User: The target is a bacterial cytokinin riboside 5'-monophosphate phosphoribohydrolase: MLRKVAVFCGSSLSNKEIYHENAIQLGQLLASNNIELVYGGSDTGLMGILASAVIDNGGTVIGVLPDFLKKREIAHNKLSQLIVVNTMHERKAMMNELSDAFIALPGGLGTLDELFEMLTWLQLGLHQKQIILLNIDGFYDPLLAFLQTMSDQKFLKPLDPSRFLVCNSTEDGIKALKNRMP

The starting binder is a nanobody: QVQLVESGGGLVQAGDSLTLSCAASGRTASKYNTGWFRQHPGKEREFVASIRSKRGTTYYADSVKGRFTISRDDVKNMVYLQMNSLKPEDTAVYYCAAARYNTLPRYVESYDYWGQGTQVTVSS

Co-folded model of the target and the binder:
């Protein structure tokens, strides 16, 4: 049974309501499916919206926050657990260790850093967990096109289609995880 | 649960046009990424074209770009492959395929559901 899911998402607010709405919906879905959220620990941007949505719906949230970012990112004060680590490497390692699967919402470079580390580890066989890319409003269309370019030019071996999935909505993302994790 | 049935294959001459159709069960055309693959005698299936669900982004193999067009009709739940300027090298069995969540549309392994195929033969 799927117990914990790490979510990578932006620490900034977007000027588009659809990203906020989808972060809220994901938090609601995680809580209602009894899936614990593992995330970056910040109360800012989509990260904060997501965490608050899980908490407000009675769910469990575990934050993983590097000590050097505590001054720049305000730790969410209502988390079930906050784990403080020393480096970004430790943050990513801890989020992987805690989690049964991964979801990426829209975000910036930090989101992509987290996403691509898990994709690289998957391709190297360092884990067998599912990774869901939530392509809300086509946000990731350019990335998907570039992944196809990498593959066409033989720099990227085929990604396992049972492990790396692209979904157009949060409902589809949760459904995909549950249906592929008997 | 997803059923795909191809039609529209046949014998044509080089330079002709042909339209392949894929009838899909349920609301597959609007909900699934769909594509066309082909298999030449004695060879592996190869990618021809695909169209993503929702936003309809299309992809084409280099060998067919400019000659083939993939499209869909969400109301009729149909996926089409318009094939123009056909060449003898286009002779193959053509397969319709569908996947809910695939990320790399040109790989056979990315598709969960397949039709039975329809023969296209292009004579010189």
């Amino acid at each position: 049974m799927l117990r914990k899911v790490a979510v990578f998402c932006g620490s900034s607010l977007s000027n588009k309501e659809i990203y906020h709405e989808n972060a809220i919906q994901l938090g609601q879905l995680l809580a209602s499916n009894n899936i614990e959220l593992v995330y970056g620990g910040s109360d800012t941007g989509l990260m904060g919206i997501l965490a608050s949505a899980v908490i407000d719906n009675g769910g469990t949230v575990i934050g993983v926050l590097p000590d050097f970012l505590k001054k720049r990112e305000i730790a969410h004060n209502k988390l079930s657990q906050l784990i403080v680590v020393n480096t970004m490497h430790e943050r990513k390692a801890m989020m992987n260790e805690l989690s049964d699967a991964f979801i990426a919402l829209p975000g910036g470079l930090g989101t992509l850093d987290e996403l691509f580390e898990m994709l690289t580890w998957l391709q190297l066989g360092l884990h067998q967990k599912q990774i869901i890319l939530l392509n809300i409003d086509g946000f990731y269309d350019p990335l998907l096109a570039f992944l196809q370019t990498m593959s066409d030019q033989k720099f990227l071996k085929p990604l396992d289609p049972s492990r790396f999935l692209v979904c157009n909505s949060t409902e589809d993302g949760i459904k995909a995880l549950k249906n592929r994790m008997p | 649960q997803v059923q795909l049935v191809e039609s529209g294959g046949g014998l044509v001459q080089a330079g002709d046009s042909l339209t392949l159709s894929c009838a899909a069960s349920g609301r597959t055309a609007s909900k699934y990424n769909t594509g066309w693959f082909r298999q030449h005698p004695g060879k592996e299936r190869e990618f021809v074209a695909s169209i993503r669900s929702k936003r309809g982004t299309t992809y084409y193999a280099d060998s067919v770009k400019g000659r083939f067009t993939i499209s869909r009709d969400d109301v009729k739940n149909m996926v089409y492959l318009q094939m123009n300027s056909l060449k003898p090298e286009d002779t193959a069995v053509y397969y319709c395929a569908a996947a809910r969540y695939n990320t790399l549309p040109r790989y056979v392994e990315s598709y969960d559901y397949w039709g039975q195929g329809t023969q296209v033969t292009v004579s010189s």

Where do they meet?

Reply: Numbering each chain sequentially, without an antibody scheme, the site spans the target's F164–C167 strand, helical residues including D141, L147, Q148, S151 and D172, and loop residues including G138, P158, L159 and N168. The binder's CDR2 (around positions 52–55) lies near D141 and N168, while CDR3 (around 100–107) covers the strand and neighboring helices. All structures and binding changes here are computed predictions, not measurements.

User: How would the binder fare with R52→Y/Y107→W?

Reply: Likely worse than the starting design. The binder's R52 only grazes the target's L144, while Y107 hydrogen-bonds to S151 and rests against P158. Tryptophan lacks that hydroxyl and needs more room, but the variant has no reliable placement, and either substitution could be responsible.

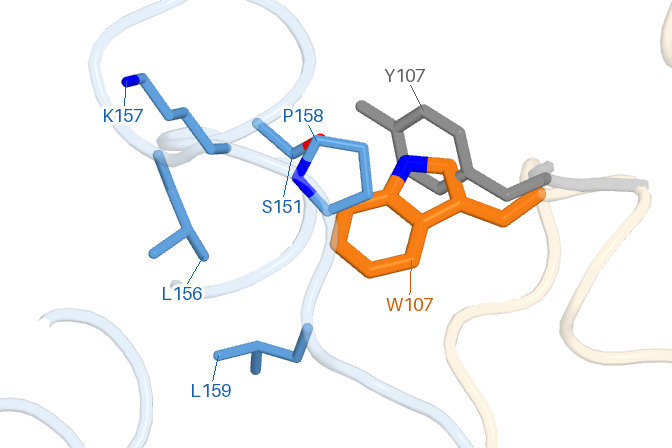
Y107→W overlaid on the earlier pose near S151 and P158, with the old side chain gray, the new one orange and target residues blue. Throughout, dashed lines are the polar contacts of just the one model drawn; some don't hold up in repeat predictions, and the text doesn't count them.

User: Would P105→S/R106→Y be preferred over the starting design?

Reply: No, the starting design is predicted to bind better. The binder's P105 hardly reaches the target's Q148, whereas R106 lies against it and forms a salt bridge with D152. Losing proline's rigidity could loosen CDR3, and tyrosine removes the charge, but the variant's pose is too uncertain to say what matters.

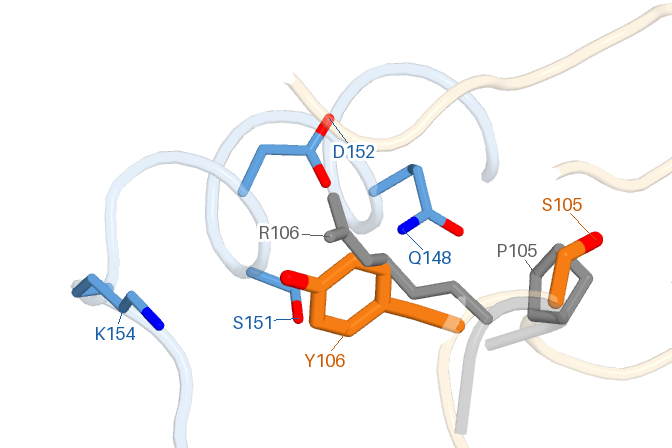
P105→S/R106→Y beside the target's Q148 and D152.

User: Does L104→A/P105→L/Y107→F impair binding?

Reply: Yes, in the prediction. The binder's L104 nestles against the target's L147, Q148 and S151. Alanine offers much less hydrophobic surface, the loop loses its proline, and phenylalanine cannot hydrogen-bond to S151. No dependable pose emerges to separate these effects.

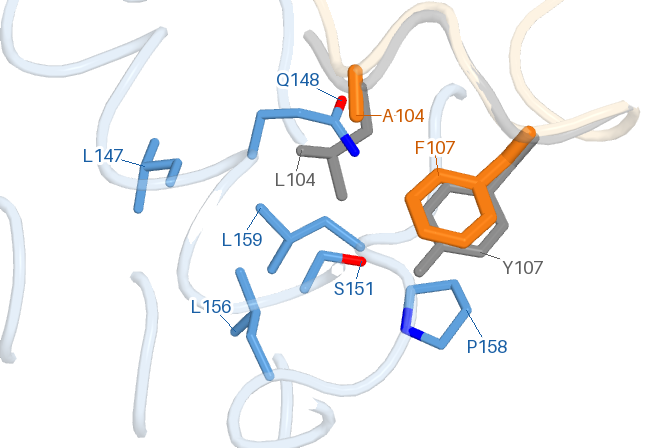
L104→A and Y107→F overlaid on the earlier pose near the target's L147, S151 and P158.

User: Does K54→R bind less or more avidly?

Reply: Less avidly, as modelled. The binder's K54 leans on the target's N168. Arginine keeps the positive charge, yet the variant cannot be placed with confidence, and the contacts do not explain why.

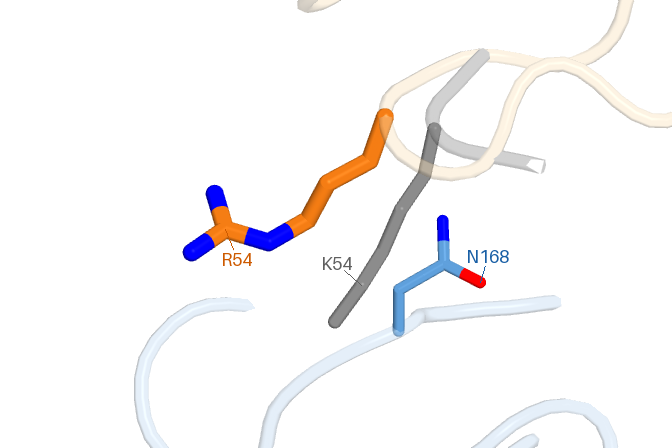
K54→R beside the target's N168.

User: Does R100→S/L104→F/Y107→F reduce affinity?

Reply: Yes, predicted affinity falls, and the pose becomes uncertain. Serine cannot keep the salt bridge from the binder's R100 to the target's D172. Phenylalanine adds bulk at 104 and removes the hydroxyl at 107. Any of these might contribute.

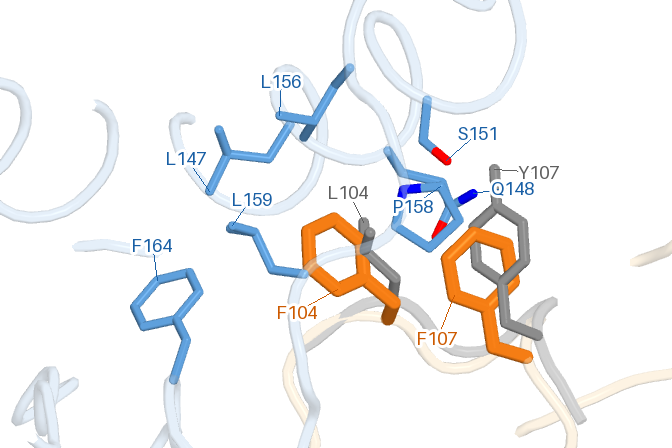
L104→F and Y107→F near the target's L147, S151 and P158.

User: How would R106→S/Y107→F fare?

Reply: Likely worse. It removes the groups that bond to the target's D152 and S151, which may weaken the hold on that helix. Without a trustworthy pose, that remains an inference.

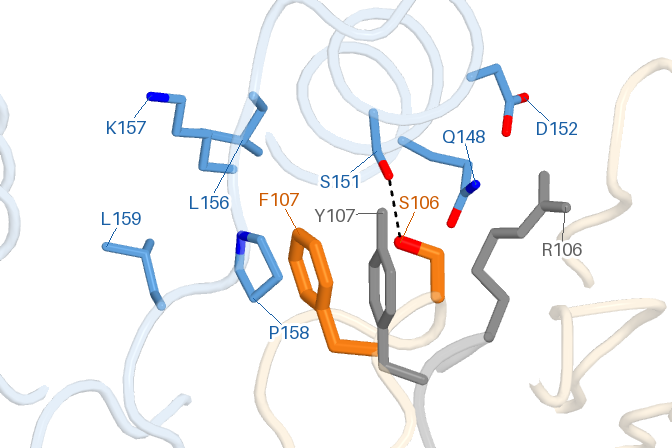
R106→S/Y107→F near the target's Q148, S151, D152 and P158.

User: Would S53→N be preferred?

Reply: No, the starting design is expected to bind better and remains the best design so far. The binder's S53 hydrogen-bonds to the target's N168. Asparagine can also form hydrogen bonds, but its longer side chain may not fit there; its placement is unresolved.

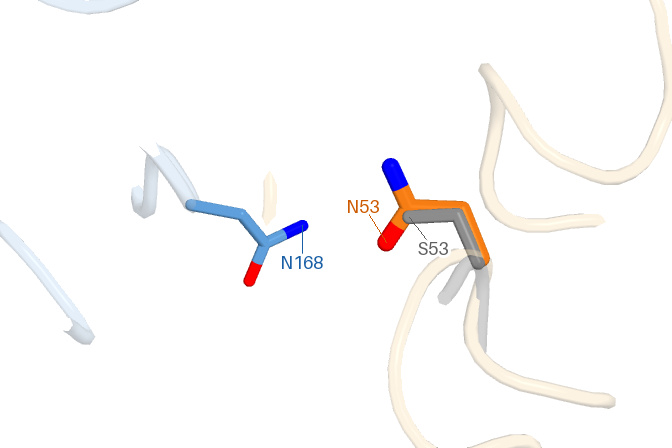
S53→N overlaid on the earlier pose beside the target's N168.

User: Does K54→R/Y101→H/T103→Y impair binding?

Reply: No, predicted binding improves, and this becomes the best design so far. Like the tyrosine before it, the binder's H101 pairs backbone to backbone with the target's V166 and lies along L165 and C167. It gives up contact with A176 but adds a hydrogen bond to D172.

Where T103 touched the strand from F164 to V166, Y103 reaches across L147, L159 and F164 and hydrogen-bonds to the backbone of L159. An aromatic ring with a polar tip suits such a hydrophobic patch with an exposed backbone edge. The binder's R54 adds a hydrogen bond to the backbone of N168, and L104 gains contact with P158. Since K54→R alone fares worse, the gain probably depends on the CDR3 substitutions, though neither is isolated.

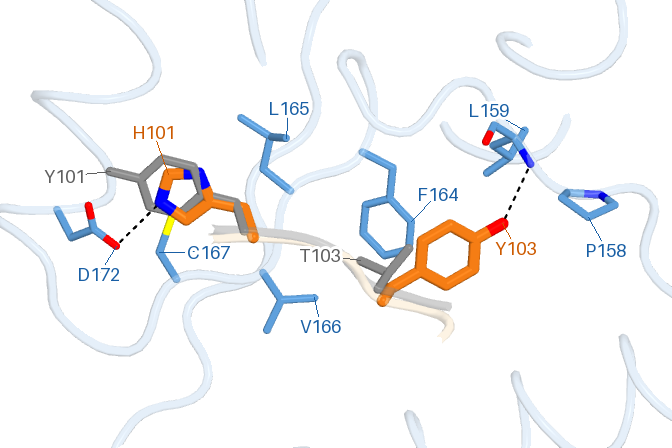
Y101→H and T103→Y among the target's L159, F164, V166 and D172.

User: Does N102→D bind less or more avidly than this new design?

Reply: Far less avidly, by prediction, with no convincing pose. The binder's N102 only brushes the target's V166, but it sits between H101 and Y103. A negative charge beside this hydrophobic surface may be costly, or it may disturb the loop.

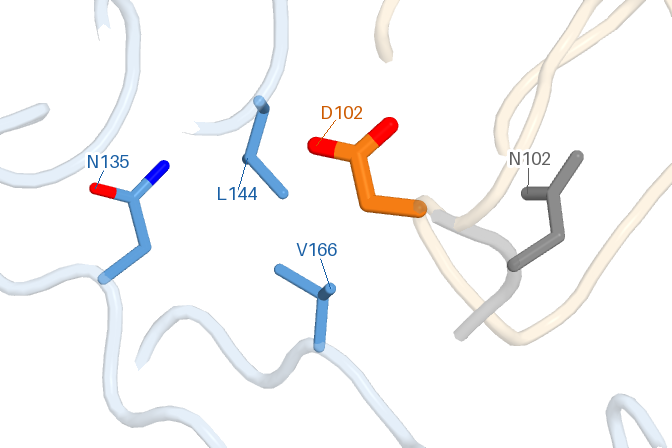
N102→D overlaid on the earlier pose near the target's N135, L144 and V166.

User: Does Y107→H reduce affinity?

Reply: No, it raises predicted affinity and joins the best design so far. By now the binder's Y107 rests on the target's P158 without its earlier bond to S151, and histidine keeps the same contact. A smaller, polar ring may sit more comfortably against the proline, but the contacts do not account for the gain.

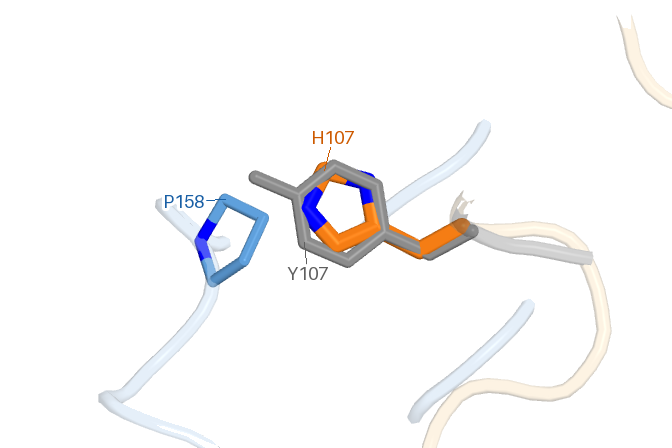
Y107→H beside the target's P158.

User: How would the binder fare with R100→Y?

Reply: Likely worse than the best design so far. The salt bridge from the binder's R100 to the target's D172 disappears, and tyrosine makes only glancing contact with V166. This single substitution suggests that the charge pairing is useful.

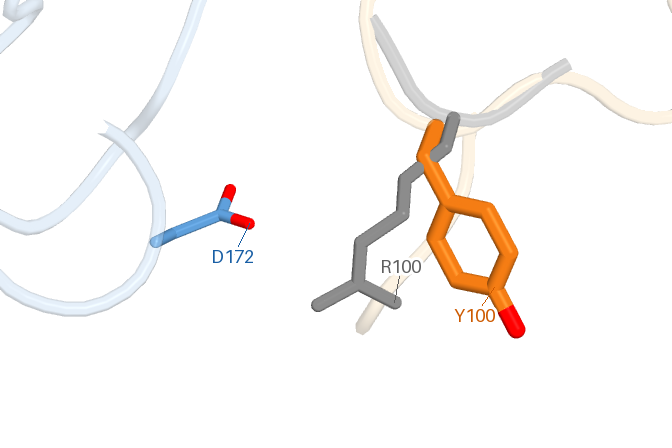
R100→Y beside the target's D172.

User: Would S53→L/R100→I/H101→I be preferred?

Reply: No, it is predicted to bind far worse. The binder's S53 now scarcely touches the target's N168, but R100 and H101 both bond to D172. Isoleucines would leave that carboxylate without those partners, a plausible cost, though the pose is unreliable and leucine may contribute too.

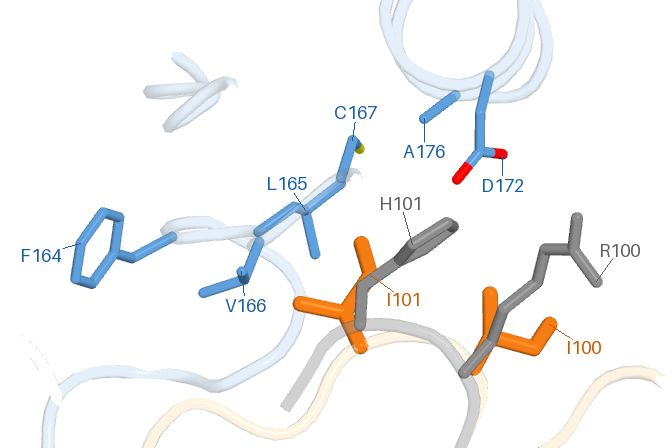
R100→I and H101→I overlaid on the earlier pose near the target's V166, C167 and D172.

User: Does S53→Y/R55→Y/R106→L impair binding?

Reply: Yes, severely in the prediction. The binder loses the salt bridges from R55 to the target's D141 and from R106 to D152, while CDR2 takes on bulky rings. Crowding is one possibility, but no settled pose is available to show it.

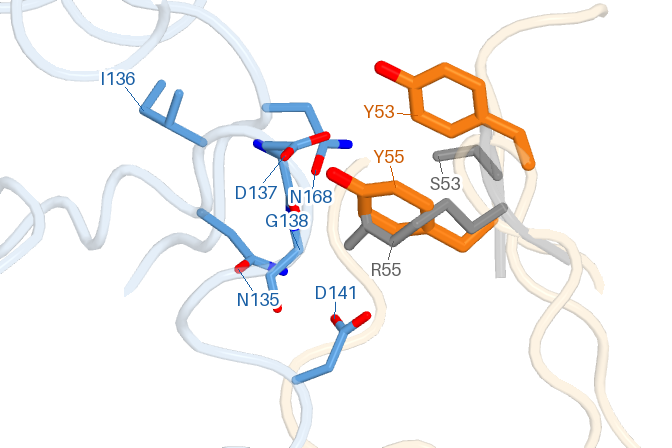
S53→Y and R55→Y overlaid on the earlier pose near the target's G138, D141 and N168.

User: Does R54→S/L104→K bind less or more avidly?

Reply: Much less avidly, as computed, and its placement is uncertain. Serine shortens the binder's reach toward the target's N168. Lysine brings a charge to where L104 fits against Q148, S151 and P158. Either change could be costly.

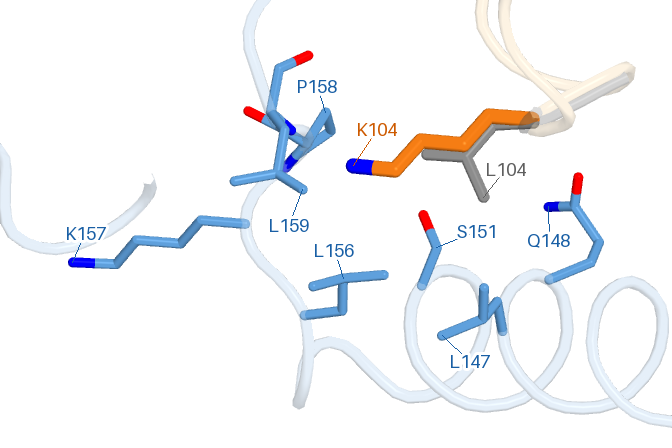
L104→K overlaid on the earlier pose near the target's Q148, S151 and P158.

User: Does R55→I/P105→N reduce affinity?

Reply: No, predicted affinity stays about the same, and the substitutions are not kept. The binder's I55 still touches the target's G138 and D141, without arginine's salt bridge. N105 makes a backbone hydrogen bond to Q148, which proline hardly touched, and H107 trades its P158 contact for a hydrogen bond to S151. Gains may offset losses, or that salt bridge may matter little.

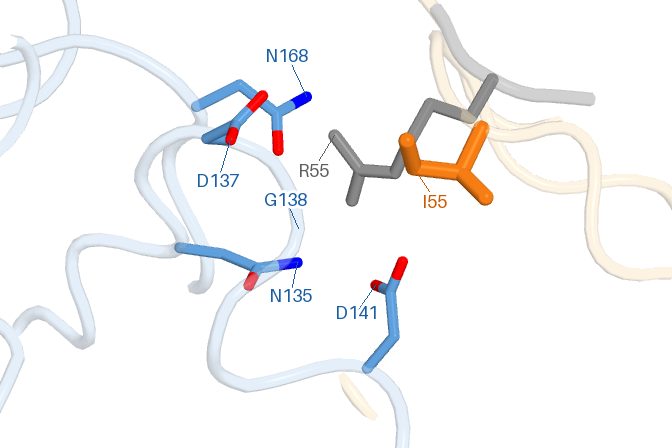
R55→I near the target's G138 and D141.

User: How would L104→V fare?

Reply: Likely far worse, with no credible pose. Valine is still hydrophobic, but it is shorter and branches nearer the backbone. It probably cannot fill the space among the target's Q148, S151 and P158 as the binder's leucine does.

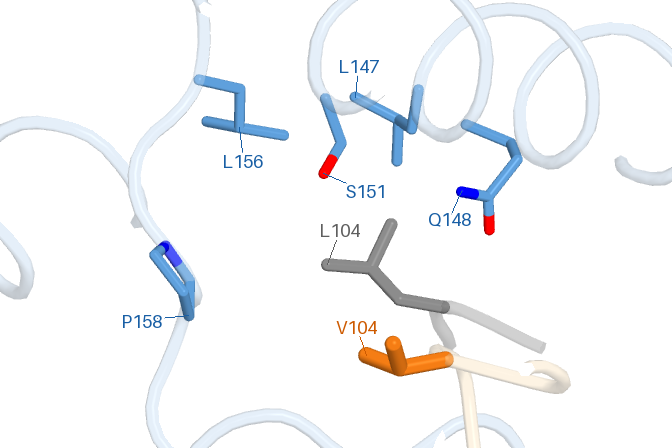
L104→V near the target's Q148, S151 and P158.

User: Would Y103→L be preferred?

Reply: No, the best design so far is predicted to bind far better. Leucine lacks the broad ring that covers the target's L147, L159 and F164, and the hydroxyl that can reach the backbone of L159. The variant's pose is doubtful, but hydrophobicity alone appears insufficient here.

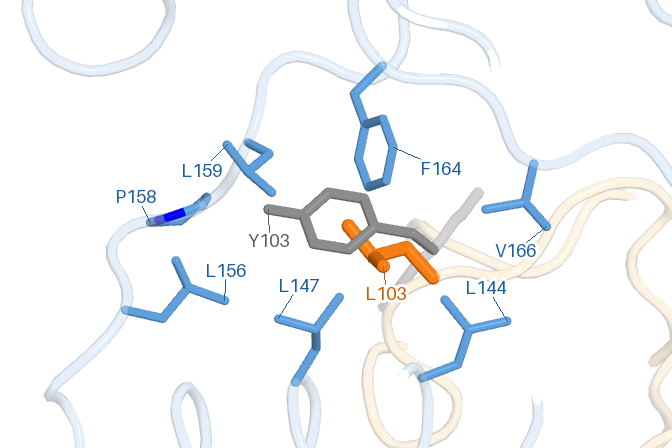
Y103→L among the target's L147, L159 and F164.

User: Does R55→G/R106→T impair binding?

Reply: No, predicted binding improves, and both substitutions are kept. The binder's G55 has no lasting target contact, but neighboring R54 takes over the contact with the target's G138 and the salt bridge to D141. Glycine may give it the room or flexibility to do so.

T106 loses arginine's salt bridge to D152 but still touches and hydrogen-bonds to Q148, which the binder's Y59 now also meets. A short polar side chain seems to suit this helix surface, though neither substitution can take sole credit.

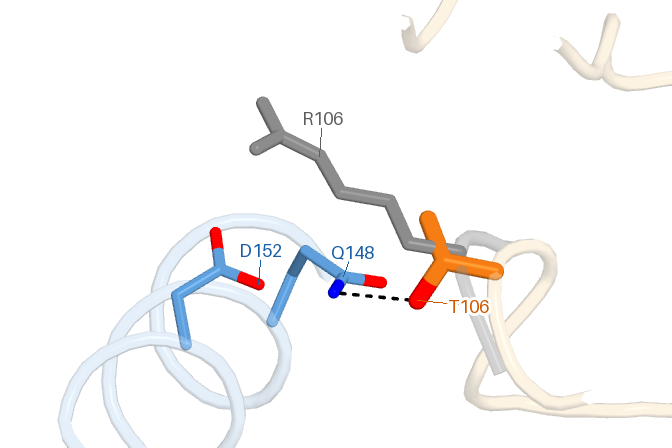
R106→T beside the target's Q148 and D152.

User: Which design is best overall?

Reply: The one carrying K54→R/R55→G/Y101→H/T103→Y/R106→T/Y107→H: QVQLVESGGGLVQAGDSLTLSCAASGRTASKYNTGWFRQHPGKEREFVASIRSRGGTTYYADSVKGRFTISRDDVKNMVYLQMNSLKPEDTAVYYCAAARHNYLPTHVESYDYWGQGTQVTVSS

It is predicted to bind far better than the starting design, with moderate confidence in the modelled interface.

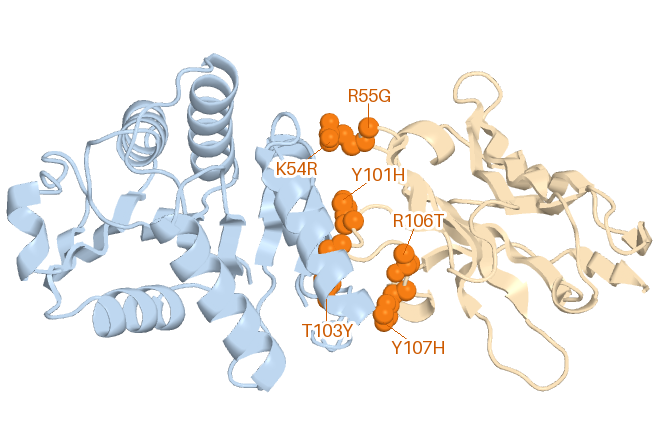
The final complex, with the target pale blue, the binder pale orange and side chains that differ from the start as orange spheres.

User: What does this target want from a binder?

Reply: The predictions favor a CDR3 that pairs its backbone with the target's V166 and offers D172 both a positive charge and a hydrogen bond, from the binder's R100 and H101. They favor tyrosine at 103, covering L147, L159 and F164 while bonding to the backbone, and leucine at 104 against Q148, S151 and P158.

Around this core, they favor histidine at 107 against P158 and, as a pair, threonine at 106 and glycine at 55. In that setting, R54 supplies the positive charge for the target's D141, and the salt bridge to D152 is dispensable.

The clearest things to avoid are aspartate at 102, leucine at 103 and valine at 104, each a large predicted loss alone. Tyrosine at 100 and, in the starting design, asparagine at 53 are also disfavored. Even conservative substitutions can upset this interface, so shape appears to matter as much as chemical class.